# Side-chain replacements in a nanobody against a CDI immunity protein

The target is a CDI immunity protein domain-containing protein from the Chryseobacterium group, and the sequence used may represent one domain of it. Its site spans helices, strands and loops, mixing hydrophobic patches with many acidic side chains and an arginine.

Target sequence: MDLVNFIDYLINLGKIAVMLSELNVNNESEALIVCFKDSIDLNSEISIFGIEETEGDLIFEKEGNKFVELFPLDMVQEMVEEYVNTYKGISSYEIGQRLIDYRINDA

Starting nanobody: QVQLVESGGGLVQAGGTLKLSCAASGSISSSNSMAWYRQAPGKQRELVASIYSGGYEYYADSVKGRFTISKDNAENTLYLRMNSLKPEDTAVYYCKANITRYDEPFEYWGQGTQVTVSS

All structures and binding changes described here come from computation, with no experimental measurement. Each round makes replacements in the parent, the best nanobody so far. Numbering is sequential along each chain, following no antibody scheme.

## Round 1: G54R and Y56W

In CDR2, Gly54 hydrogen-bonds through its backbone to target Tyr102, while Tyr56 rests on target Pro72, Asp74 and Met75. The replacements are predicted to boost binding, and the variant becomes the parent. Arg54 lies along target Met75, Met79 and Tyr102 and forms a salt bridge with target Glu82, while Trp56 covers target Ala31 and Pro72. Either new surface could supply the gain.

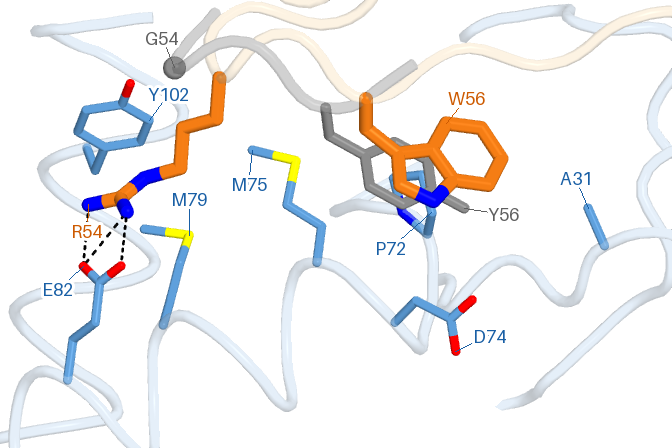
G54R and Y56W near target Pro72, Met75 and Glu82, with old side chains gray, new ones orange and target residues blue. In every panel, a dashed line is a polar contact in that particular model; only those that persist from model to model count as bonds in the text.

## Round 2: S31G, S33T, F106Y and E107L

Ser31 and Ser33 of CDR1 and Phe106 of CDR3 only graze the target. Glu107 hydrogen-bonds to the backbone of target Leu58, despite the like charge of target Asp57 nearby. The variant ranks far lower. Leu107 finds no lasting partner, and the nanobody's Asn32 and Asn98 also lose hydrogen bonds, suggesting that both loops are disturbed.

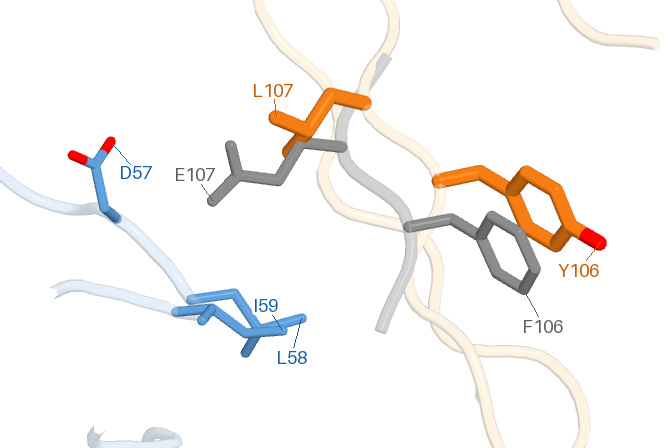
E107L and F106Y beside target Asp57, Leu58 and Ile59.

## Round 3: S30G, D103A and P105E

Ser30 brushes target Ala107, Asp103 brushes target Ile104, and Pro105 sits against target Leu58 and Ile59. This combination is predicted to bind more tightly and is carried forward. Glu105 keeps the proline's contacts and adds a salt bridge to target Arg103. That pairing is a plausible cause, although Gly30 and Ala103 may help without engaging the target.

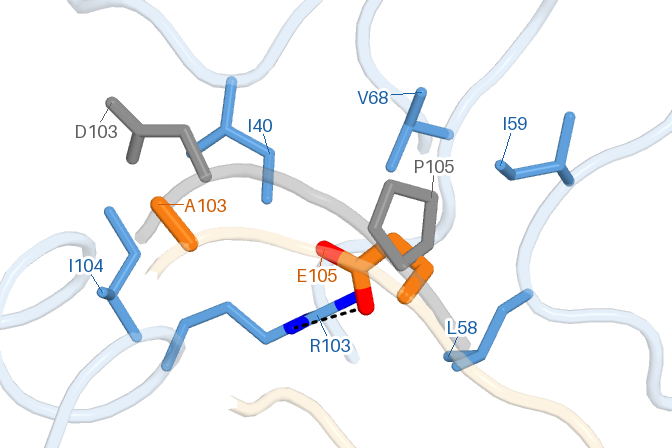
P105E and D103A near target Leu58, Ile59 and Arg103.

## Round 4: N32R, Y52F, Y58N and I99V

Asn32 lies against target Leu58, Arg103 and Ala107. Tyr52 hydrogen-bonds to target Glu69 and covers target Pro72 and Met75. Tyr58 hydrogen-bonds to target Glu30 and meets target Ala31 and Ile51, while Ile99 skims target Leu58. Predicted binding diminishes sharply, and the nanobody cannot be placed reliably. Removing both tyrosine hydroxyls, or bringing a positive charge near target Arg103, could be responsible.

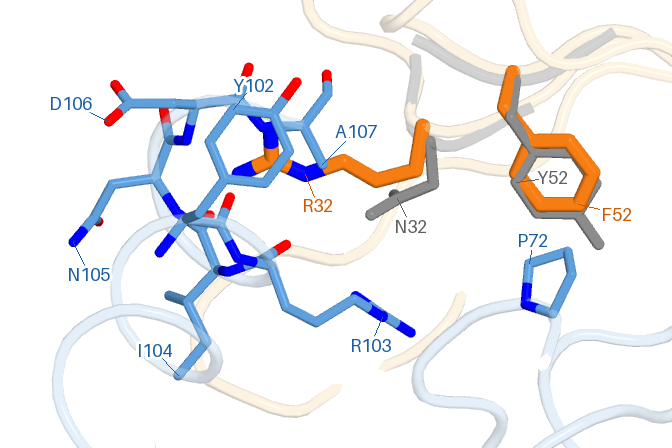
Y52F and N32R overlaid on the parent's pose, near target Pro72, Arg103 and Ala107.

## Round 5: G30L, N32W, Y52W and E107R

Gly30 lies at the rim by target Ala107, Asn32 by target Arg103, Tyr52 on target Glu69, and Glu107 at the backbone of target Leu58. The replacements are predicted to be severely damaging. No dependable pose emerges. Every side chain grows, so crowding is possible, but no single replacement can be blamed.

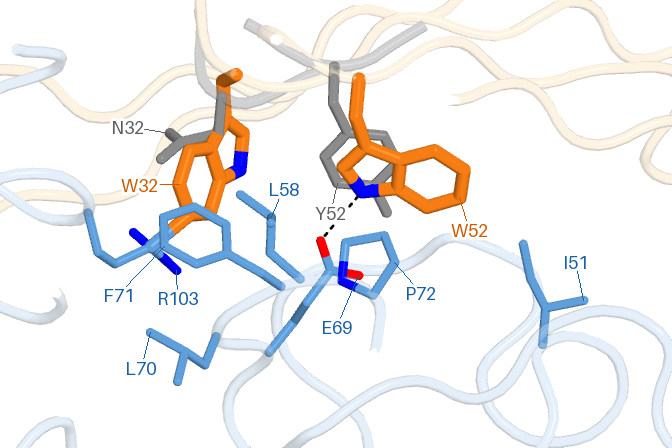
N32W and Y52W near target Leu58, Glu69, Pro72 and Arg103.

## Round 6: K96N and E107V

In CDR3, Lys96 forms a salt bridge with target Asp57 and a hydrogen bond to the backbone of target Gly56. Glu107 bonds to the same loop. The variant is predicted to bind more weakly. Asn96 loses steady contact, Val107 only grazes target Leu58, and the nanobody's Asn98 releases target Gly56. Relieving charge repulsion apparently cannot repay these polar losses.

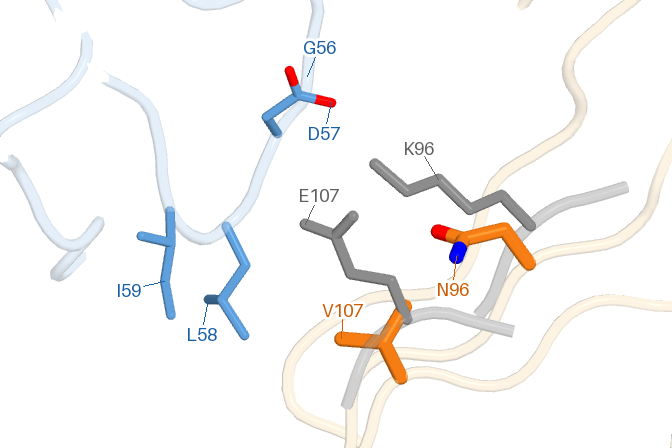
E107V and K96N beside target Gly56, Asp57 and Leu58.

## Round 7: N32Q, Y52L and R54H

Asn32 adjoins target Arg103, Tyr52 bonds to target Glu69, and Arg54 pairs with target Glu82. Replacing them together ranks far below the parent, leaving the pose uncertain. Leucine offers neither a ring nor a hydrogen-bond donor, and histidine is shorter than arginine and usually neutral, so CDR2 may lose its hold.

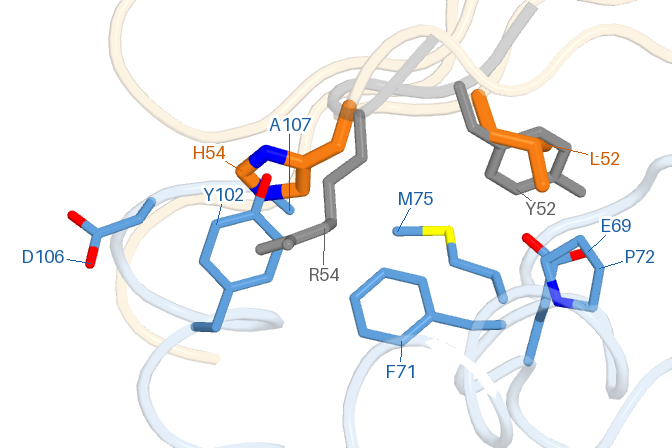
R54H and Y52L overlaid on the parent's pose, near target Glu69, Met75 and Tyr102.

## Round 8: S29P, G30S and E107M

Ser29 and Gly30 lightly touch target Ala107, and Glu107 bonds to the backbone of target Leu58. The replacements are predicted to be tolerated, without displacing the parent. Pro29 has no steady partner, Ser30 brushes target Asp106, and Met107 skims target Asp57 and Leu58. The glutamate's hydrogen bond thus seems dispensable here, perhaps because repulsion disappears with it.

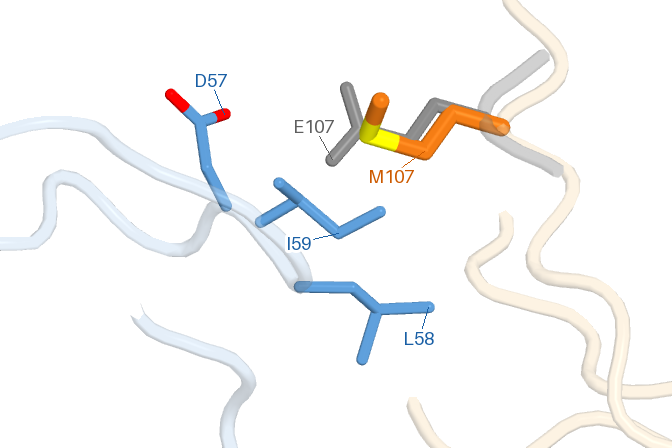
E107M beside target Asp57, Leu58 and Ile59.

## Round 9: N32F and Y52E

Asn32 sits by target Leu58 and Arg103, while Tyr52 donates a hydrogen bond to target Glu69. The pair is predicted to diminish binding greatly, and no credible placement is found. Glu52 would set one carboxylate against another, a likely penalty, though the bulk of Phe32 may also matter.

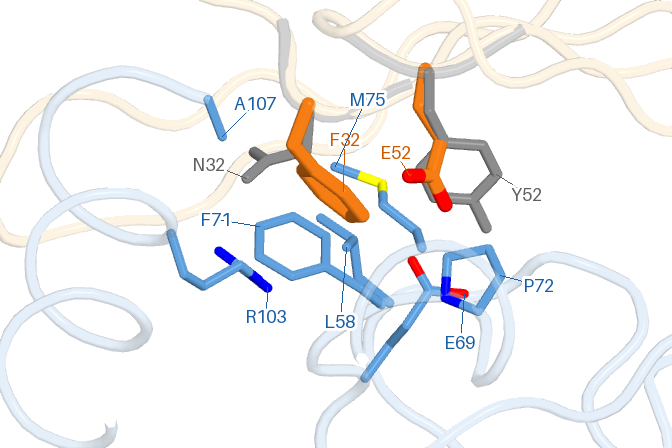
N32F and Y52E overlaid on the parent's pose, near target Leu58, Glu69 and Arg103.

## Round 10: Y52W and S53I

Tyr52 engages target Glu69, Pro72 and Met75. Its neighbor Ser53 hydrogen-bonds to target Tyr102 and touches target Ala107. The variant ranks about level with the parent, which is retained. Trp52 preserves the bond to target Glu69 and meets target Ile33, Ile51 and Pro72, while Ile53 leans on target Tyr102. At target Glu30, the nanobody's Lys64 gains a salt bridge as its Tyr58 and Asp61 lose hydrogen bonds, so gains and losses may cancel.

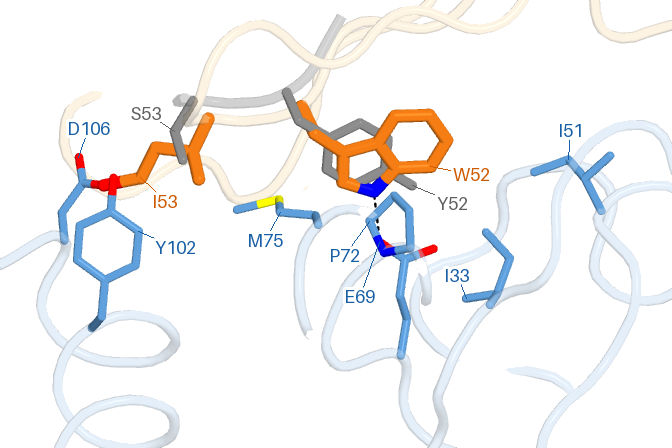
Y52W and S53I near target Ile33, Ile51, Glu69 and Tyr102.

## Round 11: Y52F, Y58F and E105R

Tyr52 and Tyr58 bond to target Glu69 and Glu30 respectively, and Glu105 pairs with target Arg103. The variant is predicted to bind far more weakly and has no trustworthy pose. The rings survive without their hydroxyls, and an attractive charge becomes a repulsive one. Either change could explain the decline.

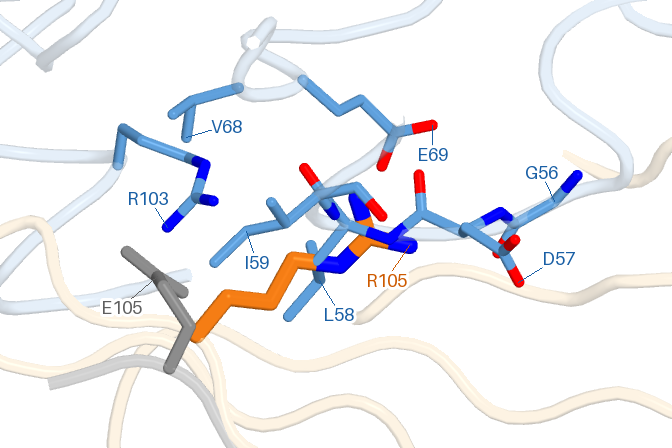
E105R overlaid on the parent's pose, near target Leu58, Ile59 and Arg103.

## Round 12: S31N and Y52I

Ser31 has only glancing contact with target Ala107, whereas Tyr52 engages target Glu69, Pro72 and Met75. The replacements are predicted to be highly damaging, and the pose is unresolved. Because Ser31 is peripheral, loss of the tyrosine's ring and hydroxyl is the likelier cause.

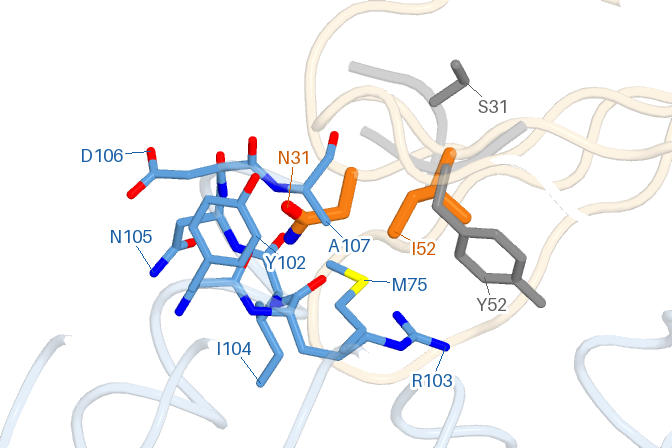
Y52I and S31N overlaid on the parent's pose, near target Met75, Tyr102 and Ala107.

## Round 13: N32L and Y58A

Asn32 contacts target Leu58, Arg103 and Ala107, and Tyr58 spans target Glu30, Ala31 and Ile51. This variant ranks lower. Leu32 keeps the asparagine's partners and adds target Phe71, but Ala58 scarcely reaches the surface, and other CDR2 contacts fall away. Truncating the tyrosine probably accounts for the loss.

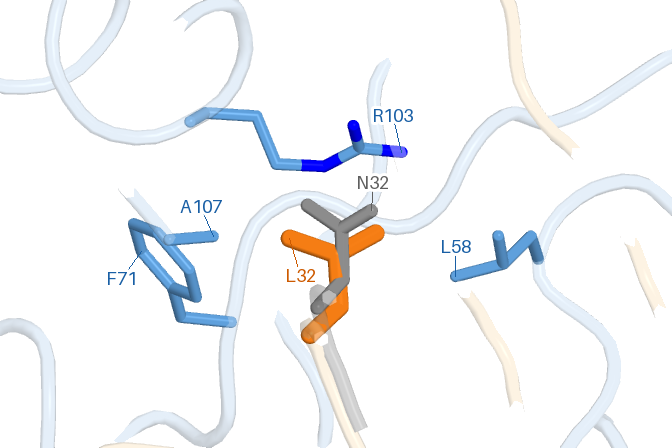
N32L among target Leu58, Phe71, Arg103 and Ala107.

## Round 14: S31I, Y52W and N98H

Ser31 grazes target Ala107 and Tyr52 bonds to target Glu69. Asn98, in CDR3, bonds to the backbone of target Gly56 and touches target Leu58. Predicted binding diminishes steeply. Ile31 stays peripheral and Trp52 sits as in round 10, again with hydrogen bonds to target Glu30 lost. His98 fails to bond to target Gly56, and the nanobody's Lys96 loses its salt bridge. Since Trp52 was tolerated alongside Ile53, suspicion falls on N98H.

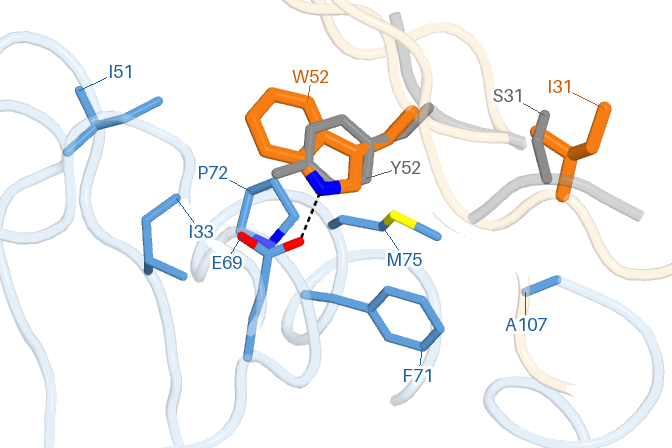
Y52W and S31I near target Ile51, Glu69, Pro72 and Ala107.

## Round 15: S31I, N32L, S53I and Y102L

Ser31, Asn32 and Ser53 gather around target Ala107, with Ser53 bonded to target Tyr102. The nanobody's own Tyr102, in CDR3, has no steady partner. The set is predicted to be advantageous and becomes the parent. Leu32 lies against target Leu58, Arg103 and Ala107, and Ile53 against target Tyr102 and Ala107. Ile31 and Leu102 add little contact, while Glu105 settles against target Arg103. Burial of nonpolar surface is a reasonable explanation, though no replacement is isolated.

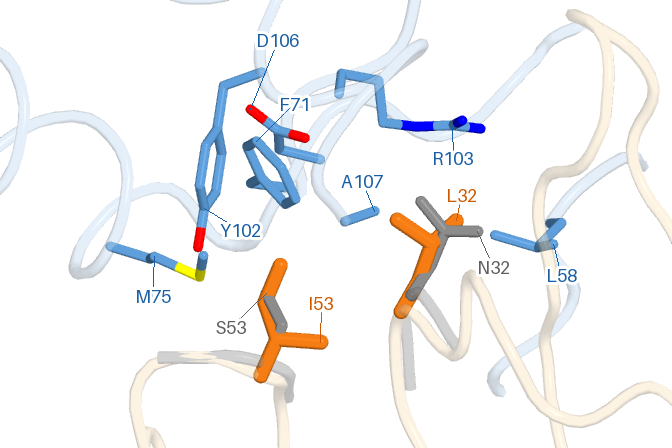
N32L and S53I near target Leu58, Tyr102, Arg103 and Ala107.

## Round 16: R54G and E105D

Arg54 crosses target Met75, Met79 and Tyr102 to reach target Glu82, while Glu105 pairs with target Arg103. Predicted binding is essentially unchanged, and the parent stays. Asp105 retains the salt bridge, but Gly54 has no lasting contact. The contacts do not explain why losing the arginine costs so little.

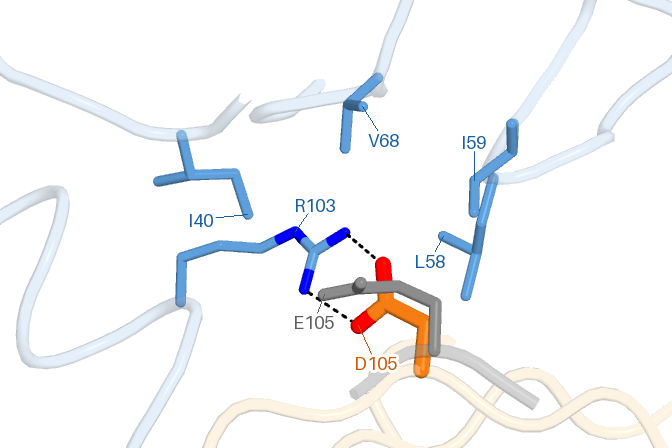
E105D near target Leu58 and Arg103.

## Round 17: L32I, K96R, A103I and E107R

Leu32 adjoins target Leu58, Arg103 and Ala107, and Ala103 brushes target Ile104. Lys96 and Glu107 both bond to the backbone around target Asp57. The variant is predicted to bind more weakly. Ile32 and Ile103 keep similar contacts, and both arginines form salt bridges with target Asp57, but the backbone bonds vanish. Extra charge pairing may be a poor exchange for that precise fit.

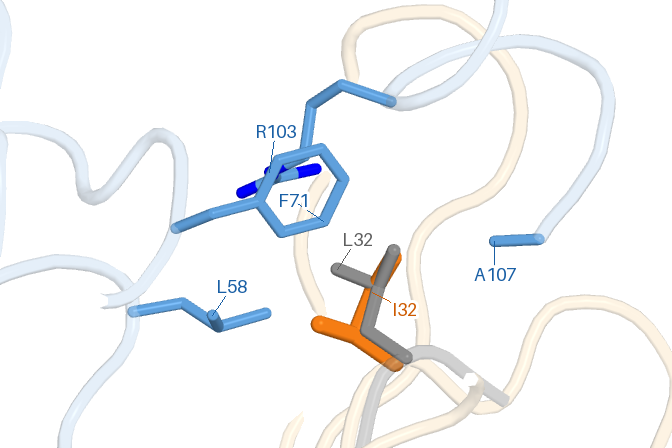
L32I near target Leu58, Phe71, Arg103 and Ala107.

## Round 18: L32I, I53F, Y59L and E107L

Leu32 and Glu107 contact target Leu58, Ile53 rests on target Tyr102 and Ala107, and Tyr59 skims target Glu30. The replacements are predicted to be damaging. Phe53 additionally reaches target Phe71 and Met75, but Leu59 and Leu107 lack steady partners, and Ile32 and Glu105 both lose contact with target Leu58. Uncovering that leucine may outweigh the ring's added contact.

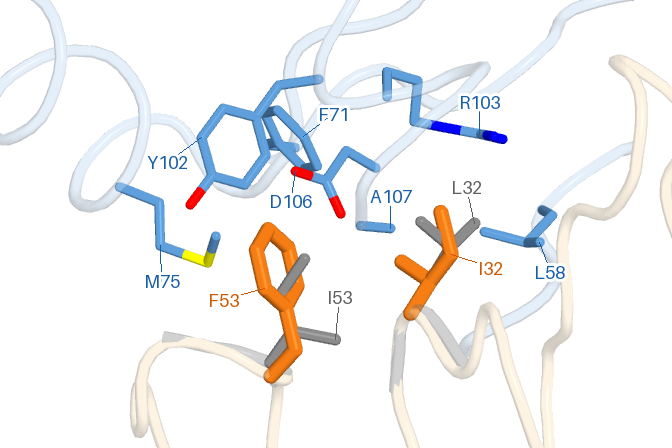
I53F and L32I near target Leu58, Phe71, Met75 and Tyr102.

## Round 19: R54G, W56F, I99V and E105D

Arg54 pairs with target Glu82 and Glu105 with target Arg103. Trp56 covers target Ala31 and Pro72, and Ile99 grazes target Leu58. The variant ranks lower. Gly54 and Asp105 behave much as in round 16, where together they were neutral, which implicates W56F or I99V. Phe56 trades target Ala31 for target Asp74 and Met75, resembling the original tyrosine, while Val99 shows no change in contact.

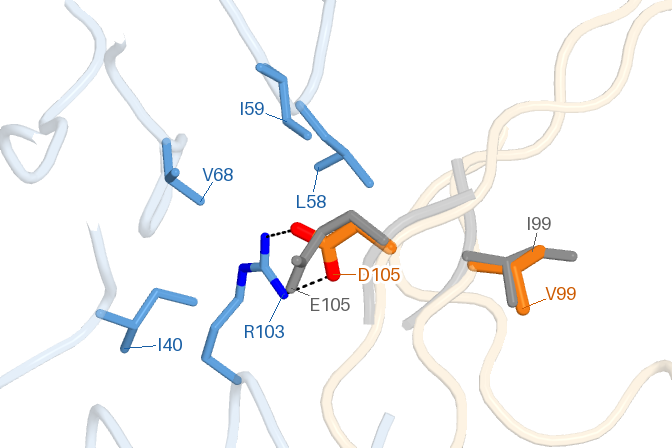
E105D and I99V near target Leu58, Ile59 and Arg103.

## What the target asks of a binder

The best design is the round 15 variant, carrying S30G, S31I, N32L, S53I, G54R, Y56W, Y102L, D103A and P105E. It ranks far above the starting nanobody, and its interface is predicted with confidence.

Final nanobody: QVQLVESGGGLVQAGGTLKLSCAASGSISGILSMAWYRQAPGKQRELVASIYIRGWEYYADSVKGRFTISKDNAENTLYLRMNSLKPEDTAVYYCKANITRLAEEFEYWGQGTQVTVSS

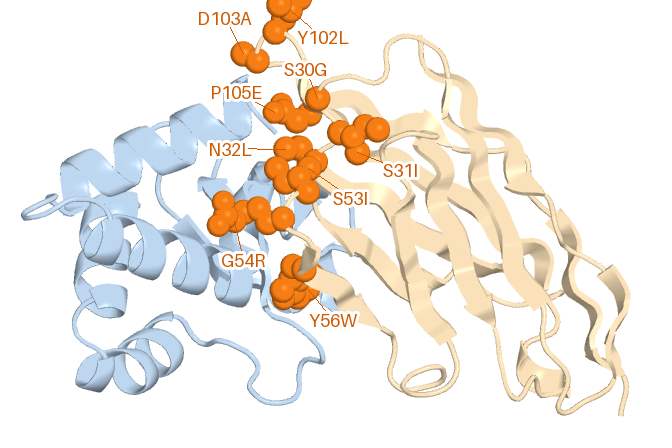
The final complex, with the target pale blue, the nanobody pale orange and its changed side chains as orange spheres.

The predictions favor an aromatic CDR2. Position 52 appears to need a ring that can donate a hydrogen bond to target Glu69, with tyrosine retained and tryptophan tolerated in one setting. Trp56 suits target Ala31 and Pro72, and Tyr58 suits target Glu30 and Ile51. Beside these, aliphatic Leu32 and Ile53 fit the surface around target Leu58, Tyr102 and Ala107. Arg54 reaches target Glu82 but appears dispensable in the final setting.

In CDR3, the predictions favor Lys96 and Asn98 against target Gly56 and Asp57, and an acidic residue at position 105 opposite target Arg103. Glu107 is worth keeping despite the neighboring like charge, since only the variant with methionine there holds level.

The changes to avoid, all judged in combination, are acidic or purely hydrophobic residues at position 52, aromatic or positive residues at 32, truncation at 58, a positive charge at 105, and replacements at 96 or 98 that give up bonds to the target's backbone.